A tryptophan on a β-strand lies at the centre of the site considered here, on a thioesterase domain-containing protein from Streptomyces albicerus. All structures and effects on binding come from computational prediction of the interface, and none is measured.

The target sequence is: MLKIQPEGPFHLIGWSYGGTVVQAVAEALDRRGHEIAFVAILDSQPGGHGFTEIHAGKTLSDYRAELEEFFGQYIGTDNRQDFLDAMARVLANNTTLMMAFESPVYRGDVLFFSATLQDQSYAHLWRPYVLGSIEVHDVRATHHEMNMPAAVAEVMQVINRKLAELAE

The starting design is an 88-residue minibinder: SLNPLRIIAFGFVLIRNGDRVLLSIVGVEDEDGNIYRYDVVIDSDGIRAIIYNFNSGEETVIEFDRDDFPDDSEFEIAFSALFRALEQ

Structure prediction before any mutation:
Amino acid sequence: MLKIQPEGPFHLIGWSYGGTVVQAVAEALDRRGHEIAFVAILDSQPGGHGFTEIHAGKTLSDYRAELEEFFGQYIGTDNRQDFLDAMARVLANNTTLMMAFESPVYRGDVLFFSATLQDQSYAHLWRPYVLGSIEVHDVRATHHEMNMPAAVAEVMQVINRKLAELAE
Amino acid sequence: SLNPLRIIAFGFVLIRNGDRVLLSIVGVEDEDGNIYRYDVVIDSDGIRAIIYNFNSGEETVIEFDRDDFPDDSEFEIAFSALFRALEQ
């Protein structure tokens, strides 16, 4: 009598801590019997051991320096220090939450988008948390640039190609 | 043109469930230290960006016309609507 619309298929895309979240969401949805069409992770790290090894020991000063390096040219001179301090506290809090979170083991496949304009690479950290394939695609961006229109356009070109393949 | 807080976003999540799309981004901060969540929703009611100010509790809704995105997939529409909302 009630029409129950089927859930899914689900398409999940996440950048930074959002990538850690969507992999966990994908595992939970899959465990509940939902269909996952794809999972795309944009330069994110898994929670737990791997995340802690990279981020352990960072102080508010370290986060502030990172924010100033990547975003300092966009910040005015008035209230600059208070602004940087506030943003550093948000970043540190989110990082602390991710250190406490243990990423689950997802049995499906993952598309991983790697930011190549930086020294670090994170795709290999996902191996213990993904039983399916991890298909890596390079994006000409830094981690913090992954949310910018140019990087998103590169990601969407790959995703649109994958969507076309799935519809065949 | 000087909207650096849209660059300092700490992550986004996009979830498509059938014909419905949600794109959510948190950690966008303006010059006054306000922290926002931007949600873009695409469903049978249309395309809208919802801007939630954590400091004040205020919520702003921006509606978009699908005809403004004639060649875009729903994923591309979601990001385009987000970028336009961030420019507000």
């Amino acid at each position: 009598m009630l029409k129950i619309q089927p859930e899914g298929p689900f398409h999940l895309i996440g950048w930074s801590y959002g990538g850690t979240v969507v992999q966990a969401v994908a595992e939970a949805l899959d465990r509940r019997g939902h269909e996952i069409a794809f999972v795309a992770i944009l330069d994110s790290q898994p929670g737990g051991h791997g995340f802690t090894e990279i981020h352990a020991g960072k102080t508010l000063s370290d986060y502030r320096a990172e924010l100033e390096e990547f975003f300092g040219q966009y910040i005015g001179t008035d209230n600059r220090q208070d602004f940087l301090d506030a943003m550093a506290r948000v970043l540190a809090n989110n990082t602390t939450l991710m250190m406490a979170f243990e990423s689950p083991v997802y049995r499906g496949d993952v598309l991983f988008f790697s930011a190549t304009l930086q020294d670090q690479s994170y795709a290999h950290l996902w191996r213990p948390y993904v039983l399916g394939s991890i298909e890596v695609h390079d994006v000409r961006a830094t981690h913090h640039e992954m949310n910018m229109p140019a990087a998103v356009a590169e990601v969407m070109q790959v995703i649109n190609r994958k969507l076309a393949e799935l519809a065949e | 043109s000087l909207n650096p807080l849209r660059i300092i976003a700490f992550g986004f999540v996009l979830i498509r469930n059938g014909d419905r799309v949600l794109l959510s981004i948190v950690g966008v901060e303006d010059e006054d230290g306000n922290i926002y969540r931007y949600d873009v929703v695409i469903d049978s009611d249309g395309i809208r960006a919802i801007i939630y100010n954590f400091n004040s509790g205020e919520e702003t809704v921006i509606e978009f016309d699908r005809d403004d995105f004639p060649d875009d997939s729903e994923f591309e529409i979601a990001f385009s609507a987000l970028f336009r909302a961030l420019e507000q």

The binder's first strand pairs with the target's strand, with backbone hydrogen bonds joining binder Phe12, Leu14 and Arg16 to target Trp15, Ile13 and His11. The binder's helix covers a hydrophobic surface around target Val152 and Met156. Each round mutates the best binder so far, called the baseline.

## Round 1

In the Pro4Tyr/Ala9Ser/Phe12Thr/Gly18Tyr variant, the predicted interaction is greatly weakened, and the binder cannot be placed reliably. Binder Ala9 and Phe12 originally rest against target Trp15, which small polar replacements may cover poorly. The new tyrosines could also disturb the binder's loops.

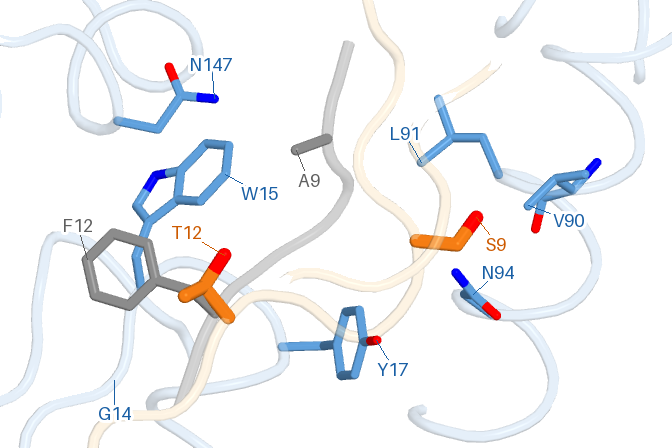
Phe12Thr and Ala9Ser, overlaid on the earlier pose, with old side chains gray, new ones orange and target residues, including Trp15 and Asn147, blue. In every panel, a dashed line is a polar contact in that particular model; the text follows the consensus of the predictions, so the two can differ.

## Round 2

With Ala9Leu/Glu29Leu, predicted binding holds steady. Both leucines reach target Met87, while binder Ile8 trades target Phe71 and Phe83 for Trp15 and Asn147. Hydrophobic contact seems merely redistributed, and the baseline stays.

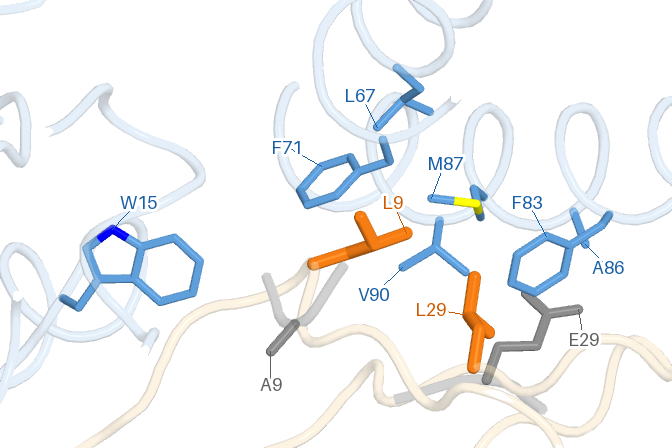
Ala9Leu and Glu29Leu near target Trp15, Phe83 and Met87.

## Round 3

The binder is changed by Ser56Thr, with no net effect on computed binding. Neither side chain at this loop position keeps contact with the target, and the conservative mutation is not retained.

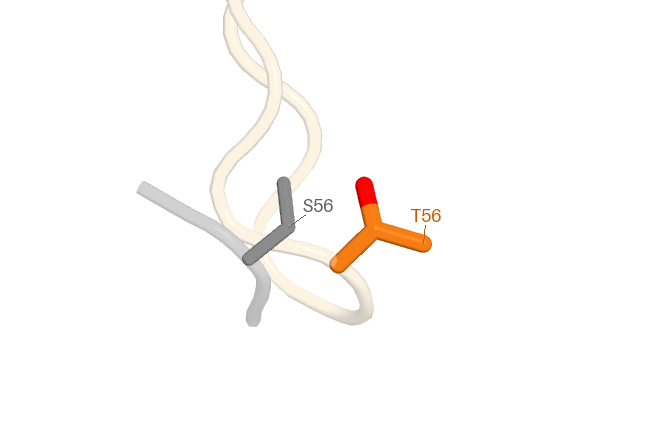
Ser56Thr, with no target residue close enough to draw.

## Round 4

In the Glu76His/Phe79Glu variant, the modelled interaction is sharply weakened, leaving no dependable pose. In the baseline, binder Phe79 covers target Val152 and Met156, and binder Glu76 hydrogen-bonds to target Asn160. Burying a carboxylate on that nonpolar patch is probably costly, although the histidine may contribute.

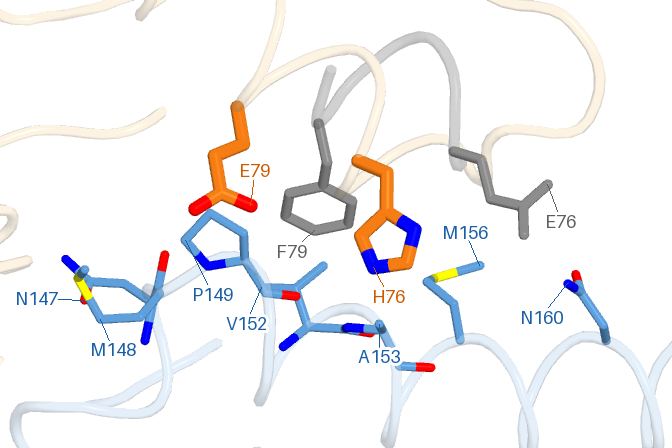
Glu76His and Phe79Glu, overlaid on the earlier pose, near target Val152, Met156 and Asn160.

## Round 5

With Phe83Tyr, predicted binding improves. The ring still lies against target Pro149 and, while losing target Val152, gains a hydrogen bond to the backbone of target Asn147. The hydroxyl appears to suit this border between a nonpolar patch and a loop's polar main chain. Tyr83 joins the baseline.

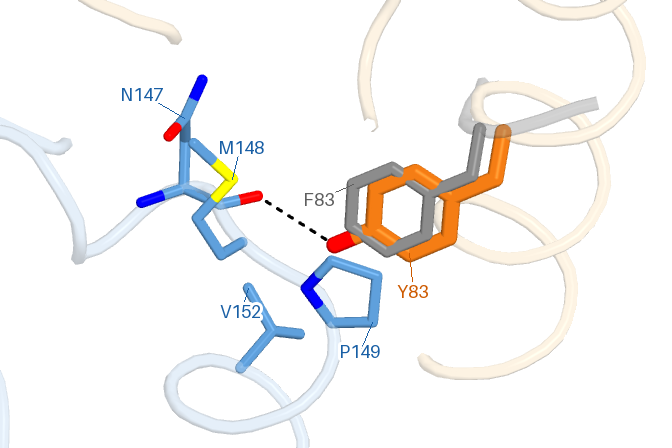
Phe83Tyr beside target Asn147, Pro149 and Val152.

## Round 6

The binder is changed by Arg16Thr/Phe75Gly, and severe impairment of predicted binding follows, with no credible placement. Binder Phe75 normally nestles among target His11, Phe38, Met156, Ile159 and Leu163. Glycine would vacate that pocket and may loosen the helix, though the mutation in the pairing strand could also matter.

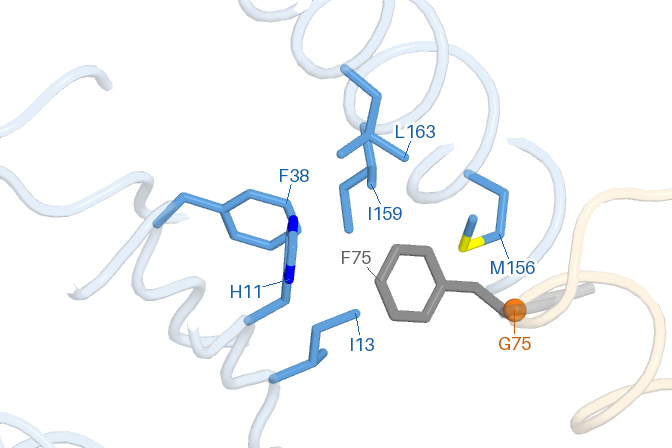
Phe75Gly, overlaid on the earlier pose, among target His11, Phe38, Met156 and Leu163.

## Round 7

In the Pro4Asn variant, the computed interaction is weakened. Proline only grazes target Tyr74, and asparagine finds no lasting partner. The contacts explain little, although losing proline's rigidity may affect the loop.

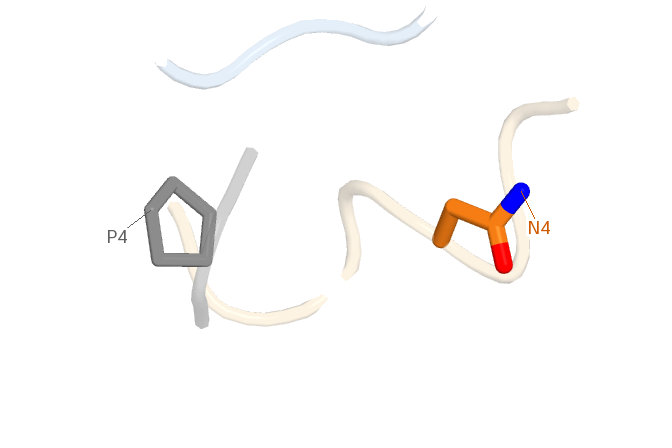
Pro4Asn, with the old binder overlaid on the new pose and no target residue nearby.

## Round 8

With Ile8Met/Ile15Leu/Leu22Tyr/Glu76Ser, predicted binding weakens greatly. Binder Met8 lacks isoleucine's contact with target Phe71, and the short Ser76 loses the hydrogen bond to target Asn160 and most contact with target Met156. These losses may outweigh the new contact between binder Leu15 and target Phe10.

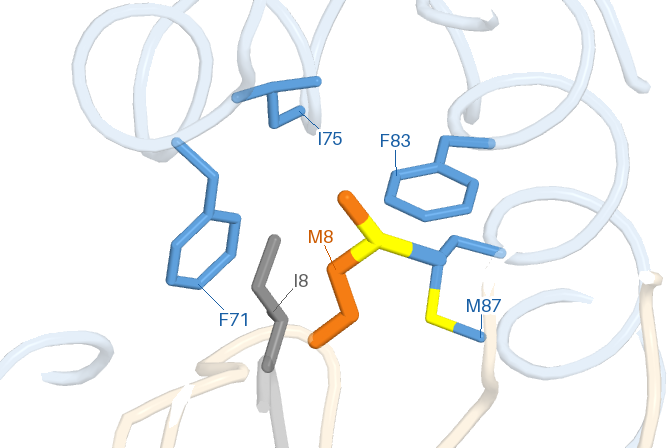
Ile8Met near target Phe71, Phe83 and Met87.

## Round 9

The binder is changed by Phe12Ile alone, and what follows is a large predicted impairment, with no reliable pose. Phenylalanine lies against target Gly14, Trp15 and Asn147. Isoleucine is also hydrophobic and favors strands, so the position probably needs the reach or flat shape of the ring.

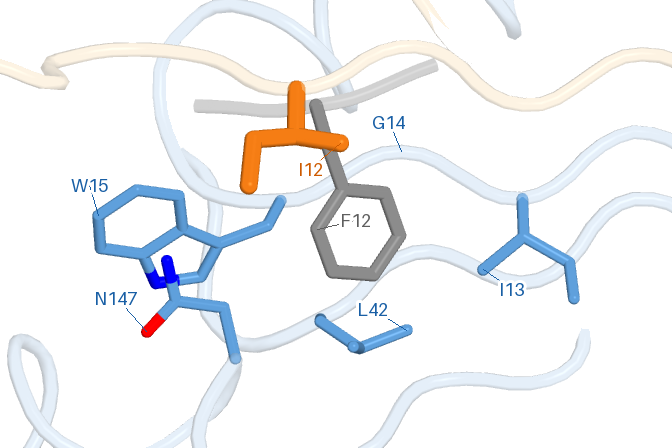
Phe12Ile beside target Gly14, Trp15 and Asn147.

## Round 10

In the Ser1Pro/Phe79His variant, the predicted interaction is much weaker, and the pose becomes uncertain. Binder Ser1 has no stable target contact, so suspicion falls on position 79, where a smaller, more polar ring replaces the one covering target Val152.

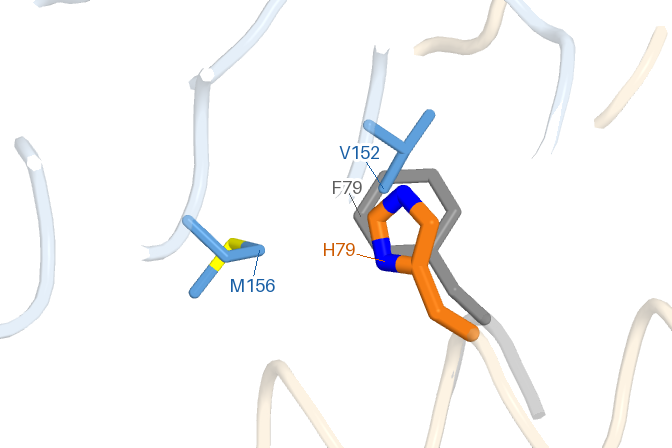
Phe79His, overlaid on the earlier pose, near target Val152 and Met156.

## Round 11

With Ser1Lys/Ile25Ser, modelled binding weakens severely. Binder Ile25 only brushes target Asn147, and neither new residue engages the target. Binder Ile8 loses target Phe83, but this hardly explains so large an effect. Serine may instead destabilize the binder's second strand.

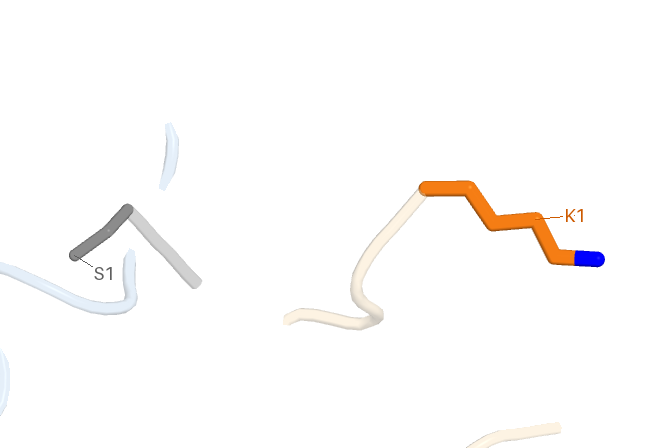
Ser1Lys, with the old binder overlaid on the new pose and no target residue nearby.

## Round 12

The binder is changed by Asn17Val/Val26Asp, and predicted binding is enhanced. Binder Val17 keeps the contact with target Phe10 and adds target Glu7 and Gly8, whereas binder Asp26 stays off the interface. A strand-favoring valine plausibly firms up the end of the paired segment, though its effect is not isolated. Both mutations are carried forward.

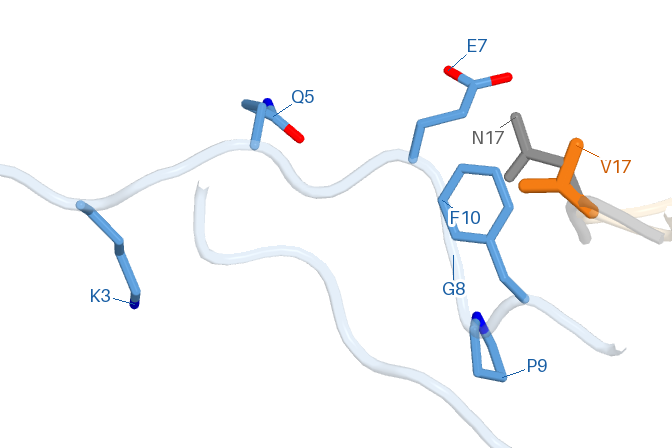
Asn17Val beside target Glu7, Gly8 and Phe10.

## Round 13

In the Phe12Tyr/Tyr83Phe variant, the computed interaction is greatly weakened. Reverting binder position 83 removes its hydrogen bond to target Asn147. Binder Tyr12 still pairs with target Trp15 but loses target Gly14, and its hydroxyl may be awkward to bury. Both mutations could contribute.

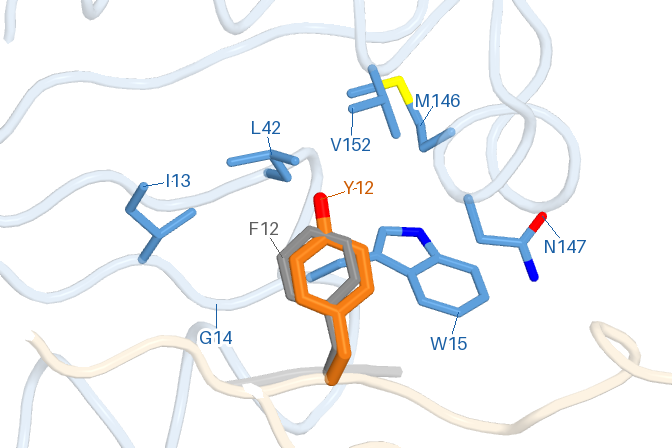
Phe12Tyr among target Trp15, Leu42 and Asn147.

## Round 14

With Phe10Lys/Gly11Ser/Leu14Val/Ser73Thr, predicted binding improves, and the pose shifts. Binder Lys10 gives up phenylalanine's packing against target Met87, Val90 and Leu91, yet the backbone hydrogen bonds to target Ser16 and Ile13 survive. Binder Ser11 now meets target Tyr17, and binder Thr73 and Glu76 hydrogen-bond to target Asn160. These gains may repay the lost packing, and all four mutations enter the baseline.

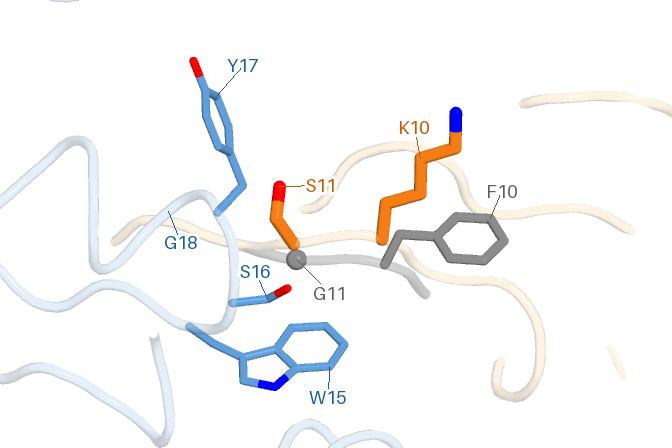
Phe10Lys and Gly11Ser near target Ser16 and Tyr17, with the old binder overlaid on the new pose.

## Round 15

The binder is changed by Phe12Leu/Ile50Lys/Thr73Arg/Glu76Asp, and the expected result is impaired binding. In a shifted pose, binder Leu12 holds target Trp15 but loses Leu42 and Asn147. Binder Lys50 exchanges packing against target Tyr74 for a salt bridge to target Glu69. Binder Arg73 lacks threonine's hydrogen bond, and the shorter Asp76 loses target Met156. The new charge pair apparently cannot offset these losses.

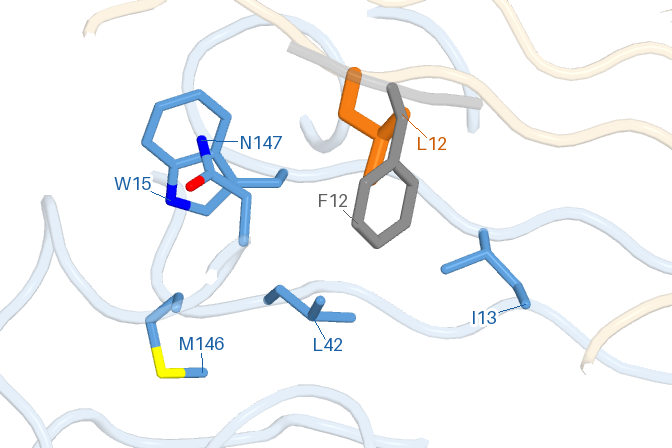
Phe12Leu among target Trp15, Leu42 and Asn147.

## Round 16

In the Ala9Val/Val41Ile/Phe79Tyr/Tyr83Phe variant, the modelled interaction is far weaker, with no trustworthy placement. Larger side chains at binder positions 9, 41 and 79 may crowd target Trp15, Tyr74 and Val152, respectively. Binder position 83 also loses the hydroxyl that reaches target Asn147.

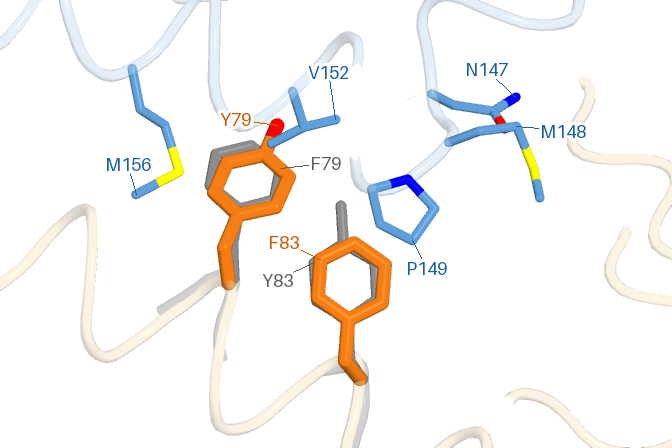
Tyr83Phe and Phe79Tyr near target Asn147, Pro149 and Val152.

## Round 17

With Pro4Asn/Phe54Tyr, predicted binding improves, and both mutations are kept. Neither position contacts the target steadily, before or after. Elsewhere, the backbone of binder Ile7 gains a hydrogen bond to target Asn147, and binder Arg20 gains one to the backbone of target Gln73, suggesting an indirect effect. Since Pro4Asn alone is unfavorable in round 7, either its partner mutation or the altered baseline may make the difference.

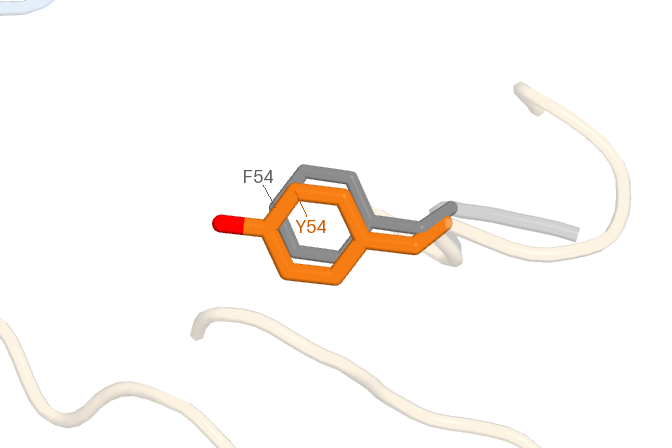
Phe54Tyr, with no target residue close enough to draw.

## Round 18

The binder is changed by Leu5Phe/Phe12Asn, and predicted binding is severely impaired, leaving the pose unresolved. A small polar amide probably cannot replace the ring lying against target Trp15, Leu42 and Asn147. Binder Leu5 only skims target Met148, although added bulk there could also interfere.

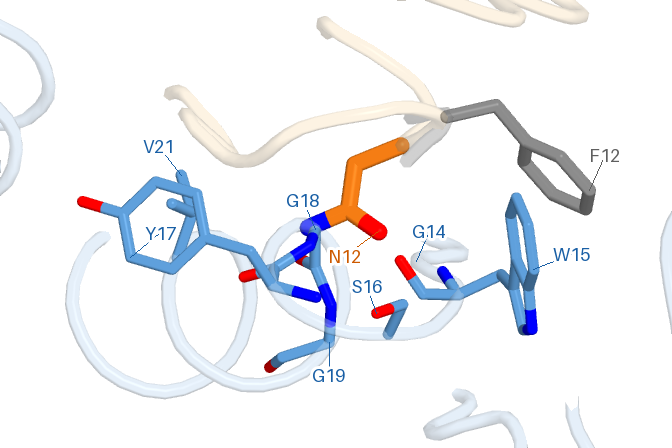
Phe12Asn, overlaid on the earlier pose, near target Gly14, Trp15 and Ser16.

## The design and its interface

The best design is that of round 17, which has a confidently modelled interface and is predicted to bind far better than the start. It carries Pro4Asn/Phe10Lys/Gly11Ser/Leu14Val/Asn17Val/Val26Asp/Phe54Tyr/Ser73Thr/Phe83Tyr.

Its sequence is: SLNNLRIIAKSFVVIRVGDRVLLSIDGVEDEDGNIYRYDVVIDSDGIRAIIYNYNSGEETVIEFDRDDFPDDTEFEIAFSALYRALEQ

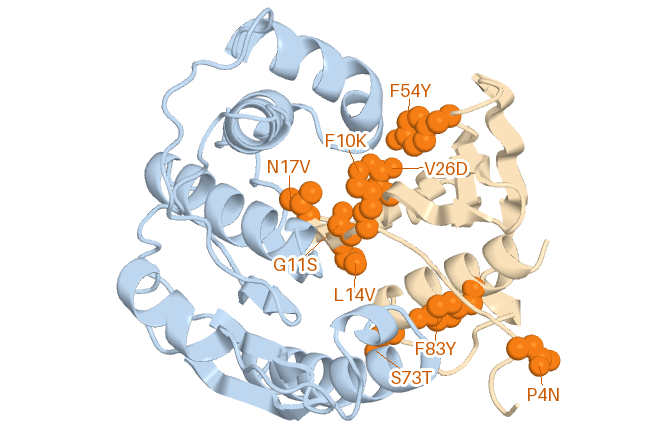
The final complex, with the target pale blue, the binder pale orange and side chains that differ from the start as orange spheres.

The predictions favor a binder strand that pairs through positions 12, 14 and 16 with target Trp15, Ile13 and His11. Phenylalanine is preferred at binder position 12: every variant replacing it fares worse, although only isoleucine is tested alone. Aliphatic side chains at binder positions 13, 15 and 17 pack along this seam, while binder Arg20, Leu22, Val41 and Ile50 gather around target Tyr74.

On the binder's helix, the predictions favor Phe75 in the pocket beside target Phe38, Phe79 over target Val152, Glu76 reaching target Met156 and Asn160, and Tyr83 bonding to the backbone of target Asn147. Of these, only the tyrosine is supported by a single mutation. The combined variants argue against emptying position 75, adding polarity at 79, shortening 76 or placing serine at 25. Overall, the models favor preserving the strand pairing and its aromatic anchors while adding hydrogen bonds around their edges.